The target is phospholipase D from Serratia plymuthica, an enzyme of a family that cleaves phosphodiester bonds. The sequence used may represent only one domain.

Target sequence: MPAAQANTSVVTGFSPNGEALRLVIGTIASANTRVDVAAYTFTSKPVAEALVNALRRGVQVRVVADYKQNADRYSAITFLANQGVAVRLNDKYLAQHNKFLIVDSVTVQTGSFNYSSAASYKNAENVIVLLNAPGVASDYQSTFDQLWAEGQQVNKTY

The binder is a 65-residue minibinder with an acidic N-terminal loop and three helices.

Starting design: DDDDDDDDDFDEYERFKKLFGMTIKEFRKAAEEYAKKSEELLKKNGMSPLELFQFFFKFLDKYNN

The site centers on the target helix running from Leu21 to Ser30. It is flanked by helical residues from Lys45 to Arg57, a patch around Ser117, Tyr121 and Lys122, and strand residues including Leu131. All structures and effects described here come from computation, not experiment. Each mutant is a variant of the binder, built from and compared with the best design so far.

The first mutant combines Phe10Trp, Phe16Glu, Leu19Tyr and Pro49Thr, and is computed to be unfavorable. The original residues pack against target Tyr121, Pro46, Leu21 and Leu131, respectively. Placing a carboxylate against Pro46 may be costly, but the mutant has no reliable pose in which to check this.

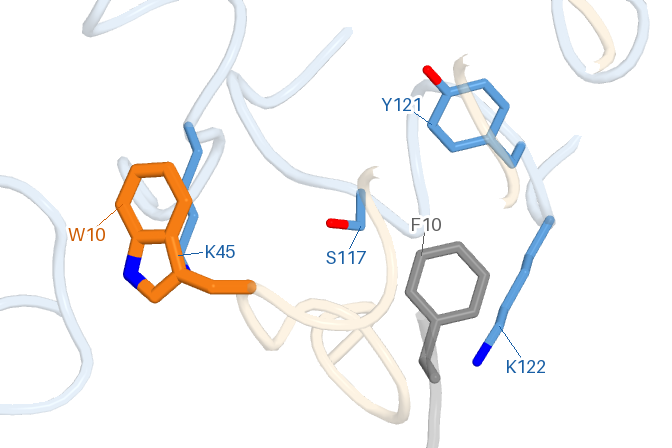
Phe10Trp, laid onto the earlier design's pose, with the old side chain in gray, the new one in orange and target Lys45, Ser117, Tyr121 and Lys122 in blue. In every panel, a dashed line is a polar contact in that particular model; only those that persist from model to model count as bonds in the text.

For Arg15Leu, Tyr34Phe, Pro49Ser and Phe57Asn together, the predicted effect is negative. These positions originally lie against target Tyr121, Ala29, Leu131 and the Arg22/Gly26 surface, respectively. The mutant cannot be placed with confidence, so the responsible substitution is unknown.

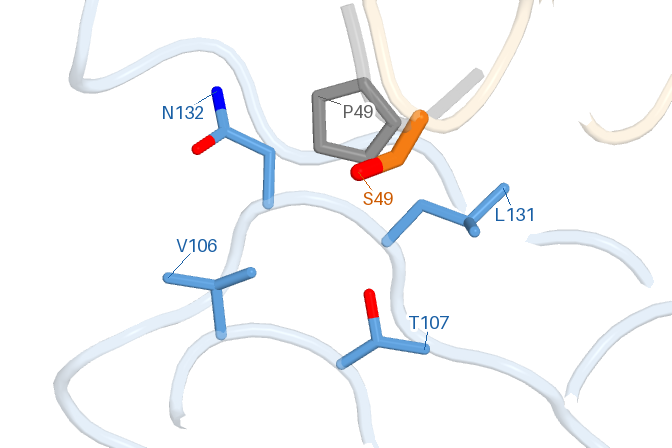
Pro49Ser with target Val106, Thr107, Leu131 and Asn132.

A mutant carrying Pro49Trp, Leu52Ser and Phe57Gln is predicted to bind more weakly. All lie in the binder's third helix, where Pro49 meets target Leu131 and Leu52 meets target Ser30. The binding mode is uncertain, although the compact proline may fit better than its replacements.

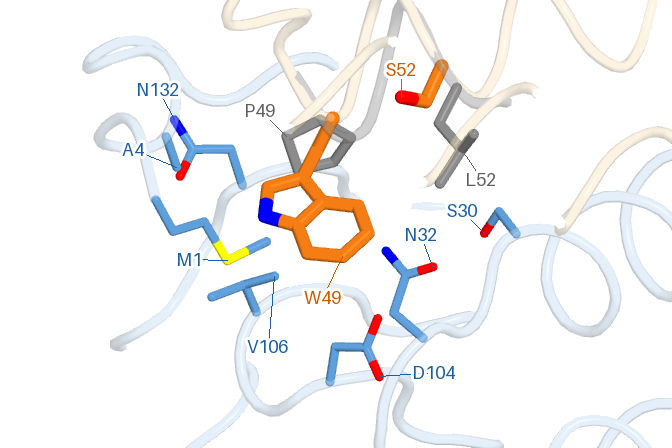
Pro49Trp and Leu52Ser with target Ser30, Asn32, Val106 and Asn132.

Asp5Glu, Leu19Asn and Phe56Tyr are jointly computed to be unfavorable, and yield no dependable complex. Binder Asp5 had hydrogen-bonded to target Ser116, while Leu19 and Phe56 covered the central target helix. Added polarity may suit that surface poorly, particularly around Ile25, Gly26 and Ala29.

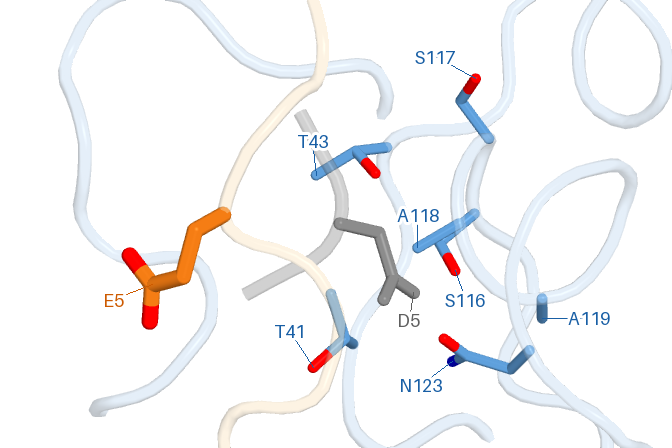
Asp5Glu with target Thr43, Ser116, Ser117 and Ala118.

Combining Glu12Ala, Tyr34Arg and Leu50Tyr has a negative predicted effect. In the binder's first helix, Glu12 hydrogen-bonds to target Ser117 and the Lys45 backbone, which an alanine side chain cannot do. The other substitutions alter residues packed on target Ala29 and Leu131, and an unresolved pose prevents separating their effects.

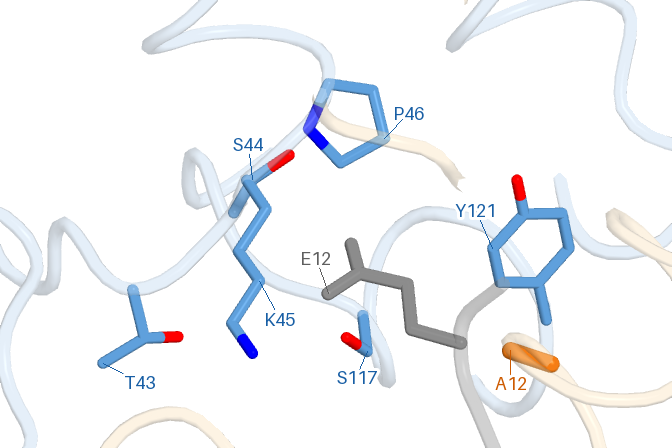
Glu12Ala, laid onto the earlier design's pose, with target Lys45, Pro46 and Ser117.

With Asp5Gly, Asp7Asn and Phe57Lys, the binder is predicted to bind more weakly. Glycine has no side chain to reach target Ser116, Asp7 had only grazed target Lys122, and lysine brings positive charge to a position facing target Arg22. Repulsion is plausible, but no trustworthy pose confirms it.

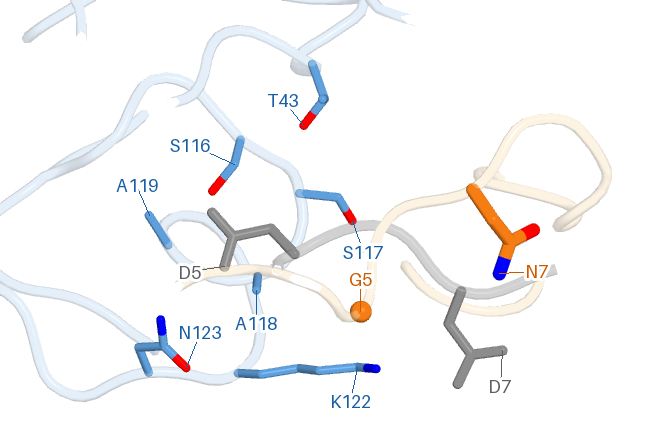
Asp5Gly and Asp7Asn with target Ser116, Ala118 and Lys122.

Phe27Tyr alone is computed to be roughly neutral and is not adopted. The phenylalanine, in the binder's second helix, packs against target Ile25. Tyrosine preserves the ring, which may explain the tolerance, although its placement is uncertain.

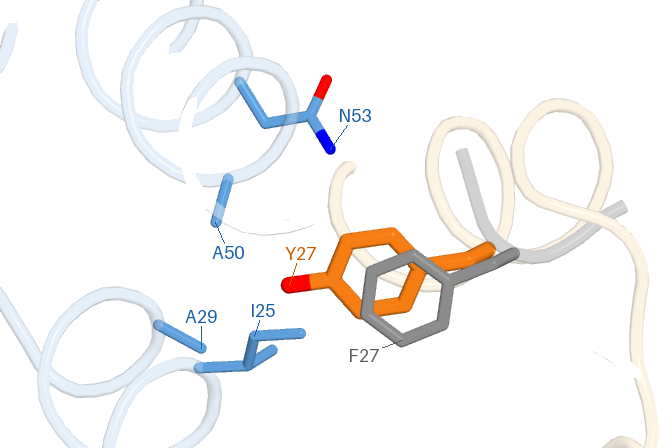
Phe27Tyr with target Ile25, Ala29, Ala50 and Asn53.

The combination of Asp1Pro, Glu12Ile and Phe57Asn is computed to be unfavorable. Binder Asp1 only brushes target Tyr40, so the inability of isoleucine to form the Glu12 hydrogen bonds is a likelier cause. No firm pose emerges, and a contribution from position 57 remains possible.

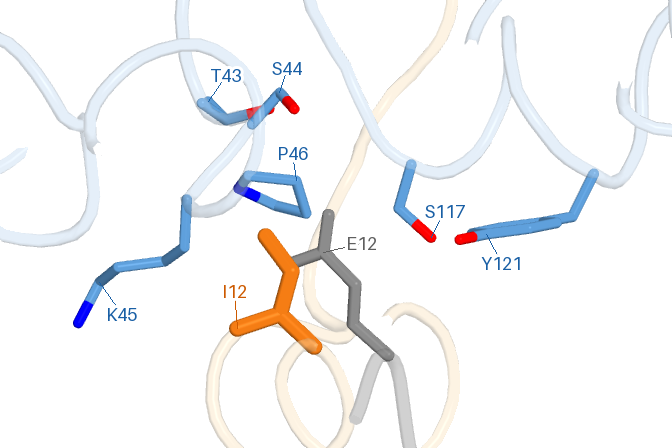
Glu12Ile with target Lys45, Pro46, Ser117 and Tyr121.

For Asp3Trp, Phe10Asp and Glu12Lys, the predicted effect is negative. Binder Asp3 has no lasting contact, whereas Phe10 rests on target Ser117, Tyr121 and Lys122. Losing that ring and reversing a charge beside target Lys45 could both matter, though the mutant's orientation is undetermined.

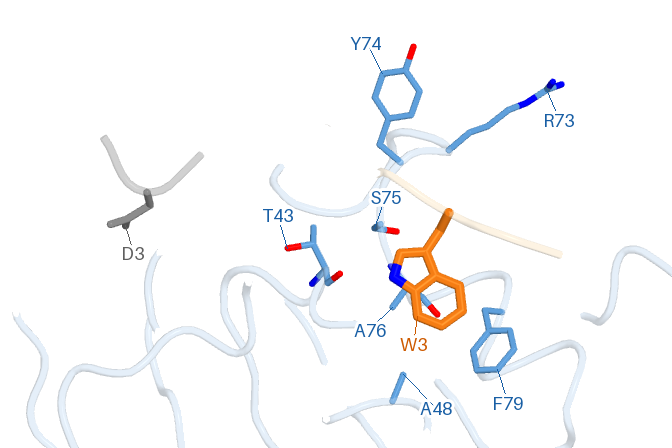
Asp3Trp, laid onto the earlier design's pose, with target Arg73, Tyr74 and Phe79.

The mutant with Asp3Met, Asp5Trp, Arg15Val and Leu42Ser is predicted to bind more weakly. It replaces the hydrogen-bonding partner of target Ser116 and shortens side chains lying on target Tyr121 and Asn32. Without a credible complex, the contacts do not identify the cause.

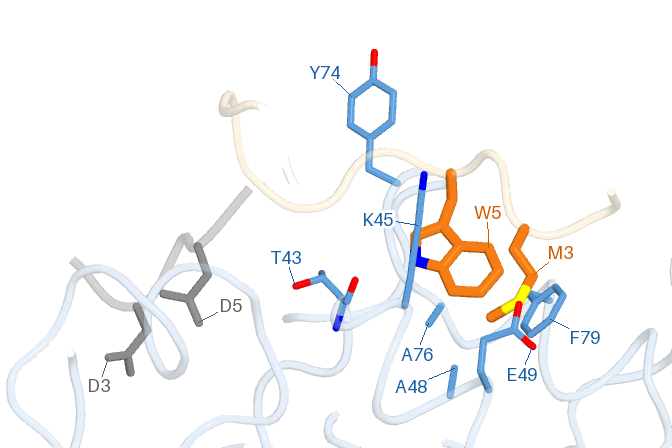
Asp3Met and Asp5Trp, laid onto the earlier design's pose, with target Thr43, Lys45, Tyr74 and Phe79.

Phe10Arg, Glu12Gln, Phe16Val and Phe53Leu together are computed to be unfavorable. They remove the Glu12 charge along with rings that cover target Tyr121, Pro46 and the Leu23/Leu131 patch. The cumulative loss may be too great, but the pose is again unreliable.

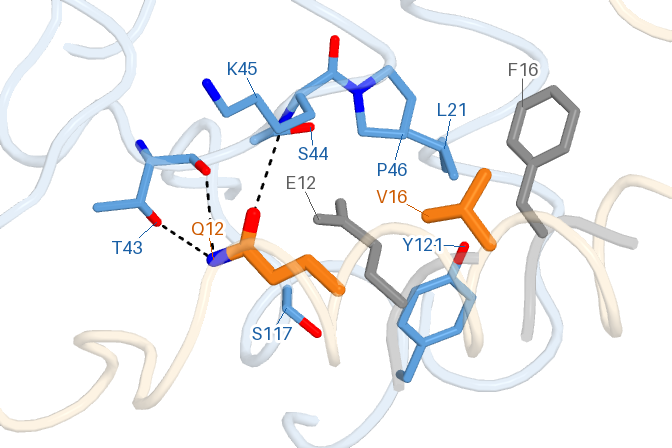
Glu12Gln and Phe16Val with target Leu21, Lys45, Pro46 and Ser117.

For Ser38Lys alone, the predicted effect is positive. The serine, in the binder's second helix, makes no persistent contact. Lysine reaches the end of the central target helix and hydrogen-bonds to Asn32 and the backbone of Ala29 and Ala31, while binder Ile24 gains packing on target Pro46. Carbonyls exposed at a helix C-terminus suit a positive amine, which apparently outweighs the like charge of nearby target Arg57. This mutant becomes the best design so far.

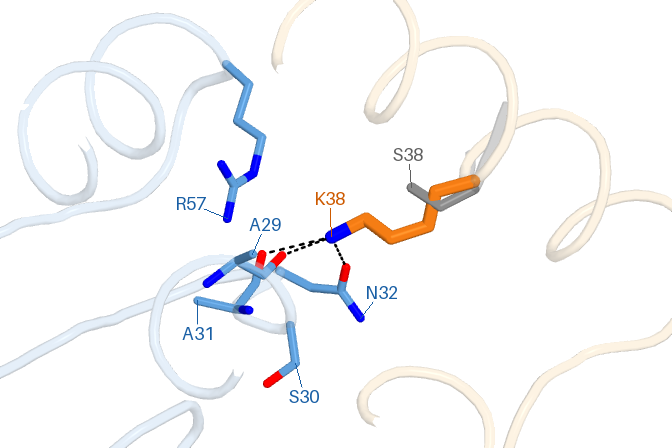
Ser38Lys with target Ala29, Ser30, Ala31, Asn32 and Arg57.

Asp5Trp, Asp6Thr and Phe56Ile are predicted to make binding much weaker, with no well-defined pose. The two aspartates now contribute little contact, whereas binder Phe56 covers target Ile25, Gly26 and Ala29. A branched side chain may fit this shallow surface less well than a flat ring, although the bulky tryptophan could also interfere.

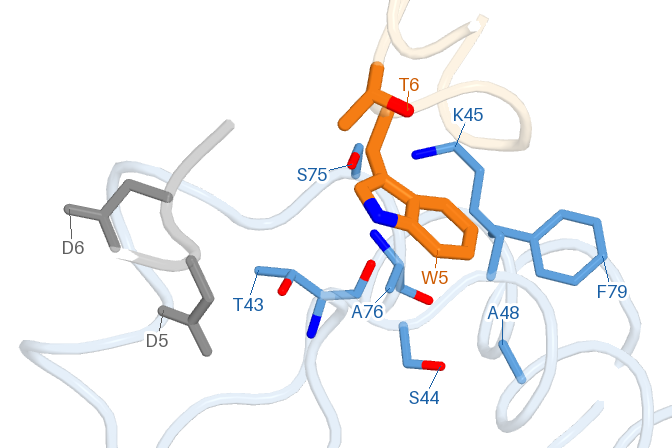
Asp5Trp and Asp6Thr, laid onto the earlier design's pose, with target Thr43, Lys45 and Phe79.

Phe20Tyr by itself is computed to be strongly unfavorable. The phenylalanine, in the binder's first helix, packs against target Leu21, Arg22 and Ile25, and the mutant can no longer be positioned reliably. Since only a hydroxyl is added, this spot probably lacks either room or a hydrogen-bonding partner for it.

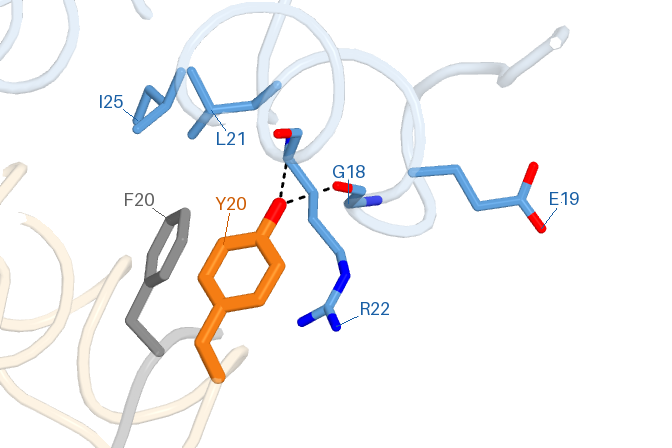
Phe20Tyr with target Gly18, Leu21, Arg22 and Ile25.

The mutant carrying Arg15Glu, Ala31Leu and Tyr34Phe is predicted to bind more tightly. Binder Leu31 extends the alanine's contact with target Asn53 to Ala50 and adds a backbone hydrogen bond to Asn53. Glu15 still packs on target Tyr121, and its charge may better suit nearby target Lys122. Phe34 stays on target Ala29 but gives up the tyrosine's hydrogen bond to that backbone. Elsewhere, binder Leu19 shifts from target Leu21 and Arg22 toward Tyr121. The individual contributions are not isolated, and all three substitutions are carried forward.

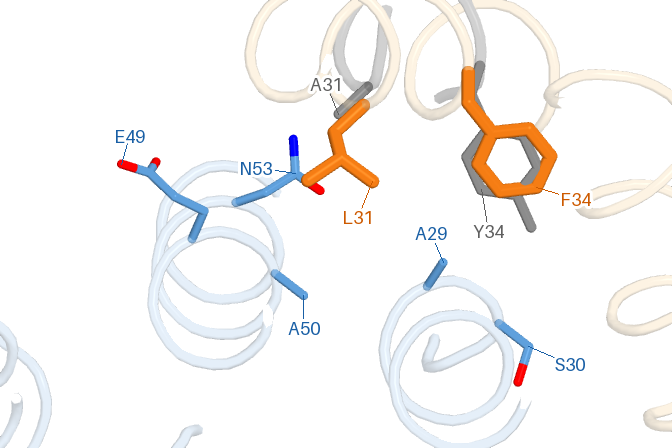
Ala31Leu and Tyr34Phe with target Ala29, Ala50 and Asn53.

For Asp9Ala, Phe16Gln and Lys38Pro, the predicted effect is strongly negative. The substitutions remove a salt bridge partner of target Lys122, the ring on target Pro46 and the amine that bonds to the end of the target helix. Proline may also distort the binder's second helix, and no convincing pose is obtained.

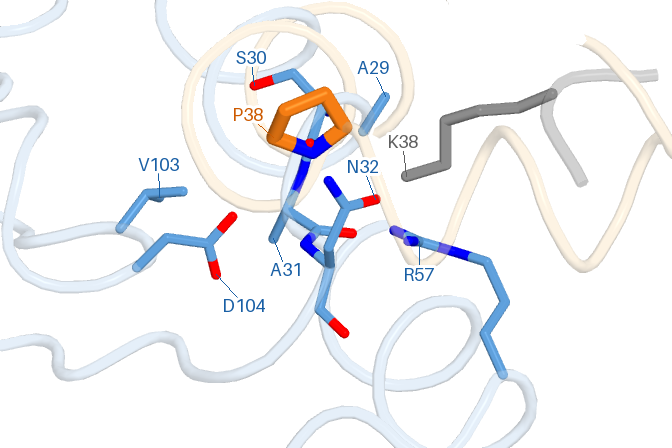
Lys38Pro, laid onto the earlier design's pose, with target Ala29, Ala31, Asn32 and Arg57.

Ile24Phe, Phe27Tyr, Phe53Ile and Phe57Ser together are computed to be favorable. Binder Phe24 spans target Lys45 as well as Pro46, and Tyr27 keeps its packing on target Ile25 and Pro46 while hydrogen-bonding to the Pro46 backbone. Ile53 covers less than the phenylalanine did but retains target Thr27 and Leu131. Ser57 trades packing for hydrogen bonds to target Arg22. Smaller residues in the third helix may let the binder settle differently. Phe27Tyr was neutral in the starting design, and other polar residues at position 57 appeared only in unfavorable mutants, so the gain belongs to the combination, which is retained.

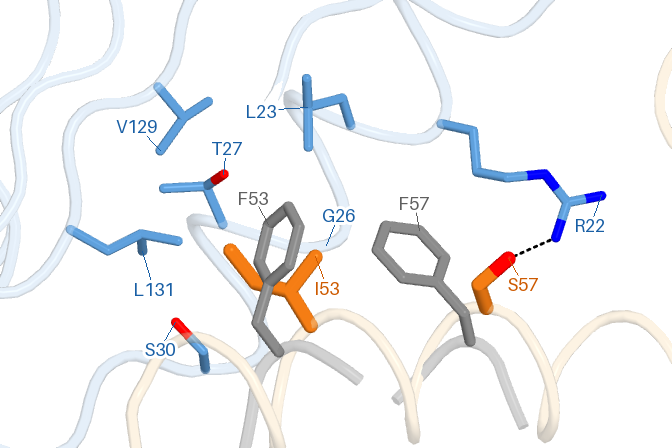
Phe53Ile and Phe57Ser with target Arg22, Gly26, Thr27 and Leu131.

With Asp6Gln, Glu12Gln and Leu31Tyr, the binder is predicted to bind more weakly. Binder Gln12 keeps hydrogen bonds to target Ser117 and the Lys45 backbone, but loses the salt bridge that glutamate now makes with Lys45 and its packing on Tyr121. Gln6 only skims target Ala118, and Tyr31 adds a hydrogen bond to the target Ala29 backbone. Binder Pro49 also leaves target Leu131. These losses may outweigh the new contacts, which include a salt bridge from binder Glu15 to target Lys122.

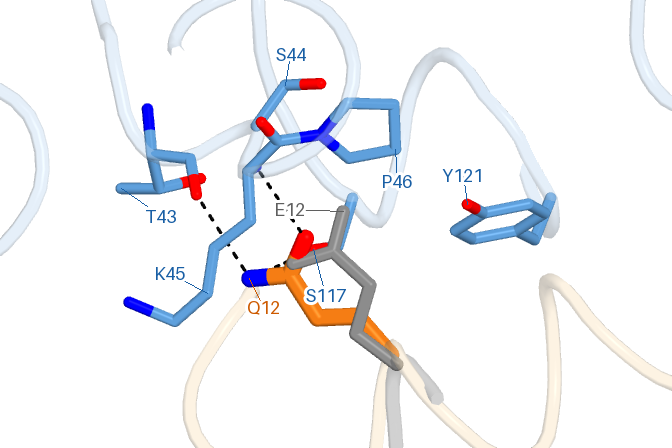
Glu12Gln with target Thr43, Lys45, Ser117 and Tyr121.

Tyr13Ala, Phe24Val and Leu52Asn are jointly computed to be highly unfavorable. Binder Tyr13 and Phe24 both packed on target Lys45, with Phe24 also covering Pro46, and neither smaller replacement holds a contact. Asn52 still lies against target Ser30, so uncovering the Lys45/Pro46 surface is the likelier cause.

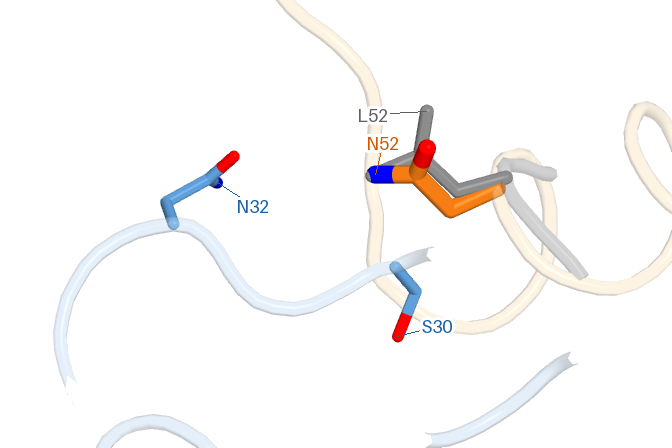
Leu52Asn with target Ser30 and Asn32.

The best design overall carries Arg15Glu, Ile24Phe, Phe27Tyr, Ala31Leu, Tyr34Phe, Ser38Lys, Phe53Ile and Phe57Ser. It is predicted to bind much more tightly than the starting design, with a confidently modelled interface.

Final design: DDDDDDDDDFDEYEEFKKLFGMTFKEYRKALEEFAKKKEELLKKNGMSPLELIQFFSKFLDKYNN

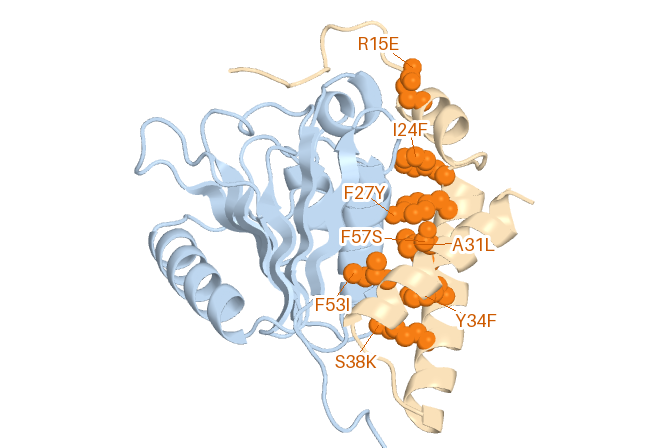
The final complex, with the target in pale blue, the binder in pale orange and side chains that differ from the start as orange spheres.

For this target, the predictions favor nonpolar cover over the central helix, with phenylalanine at binder position 20 against Leu21 and Ile25, and at position 56 against Gly26 and Ala29. They also favor aromatic side chains at binder positions 13, 16, 24 and 27 around target Lys45 and Pro46. Binder Phe10 packs on target Ser117 and Lys122, Leu31 on target Asn53, and Pro49, Leu50 and Ile53 on target Leu131.

The favored polar contacts surround this packing. Lysine at binder position 38 bonds to the end of the target helix, the only gain traced to a single substitution. Glutamate at position 12 pairs with target Lys45 and Ser117, and every mutant replacing it is computed to be unfavorable. Binder Arg28 pairs with target Glu49, while binder Ser57 and Asp61 engage target Arg22.

The predictions argue most directly against a hydroxyl on the ring at binder position 20. Less directly, because the evidence comes from combined substitutions, they argue against proline at 38, loss of the charge at 12, and small or polar replacements for the rings at 13, 16 and 24.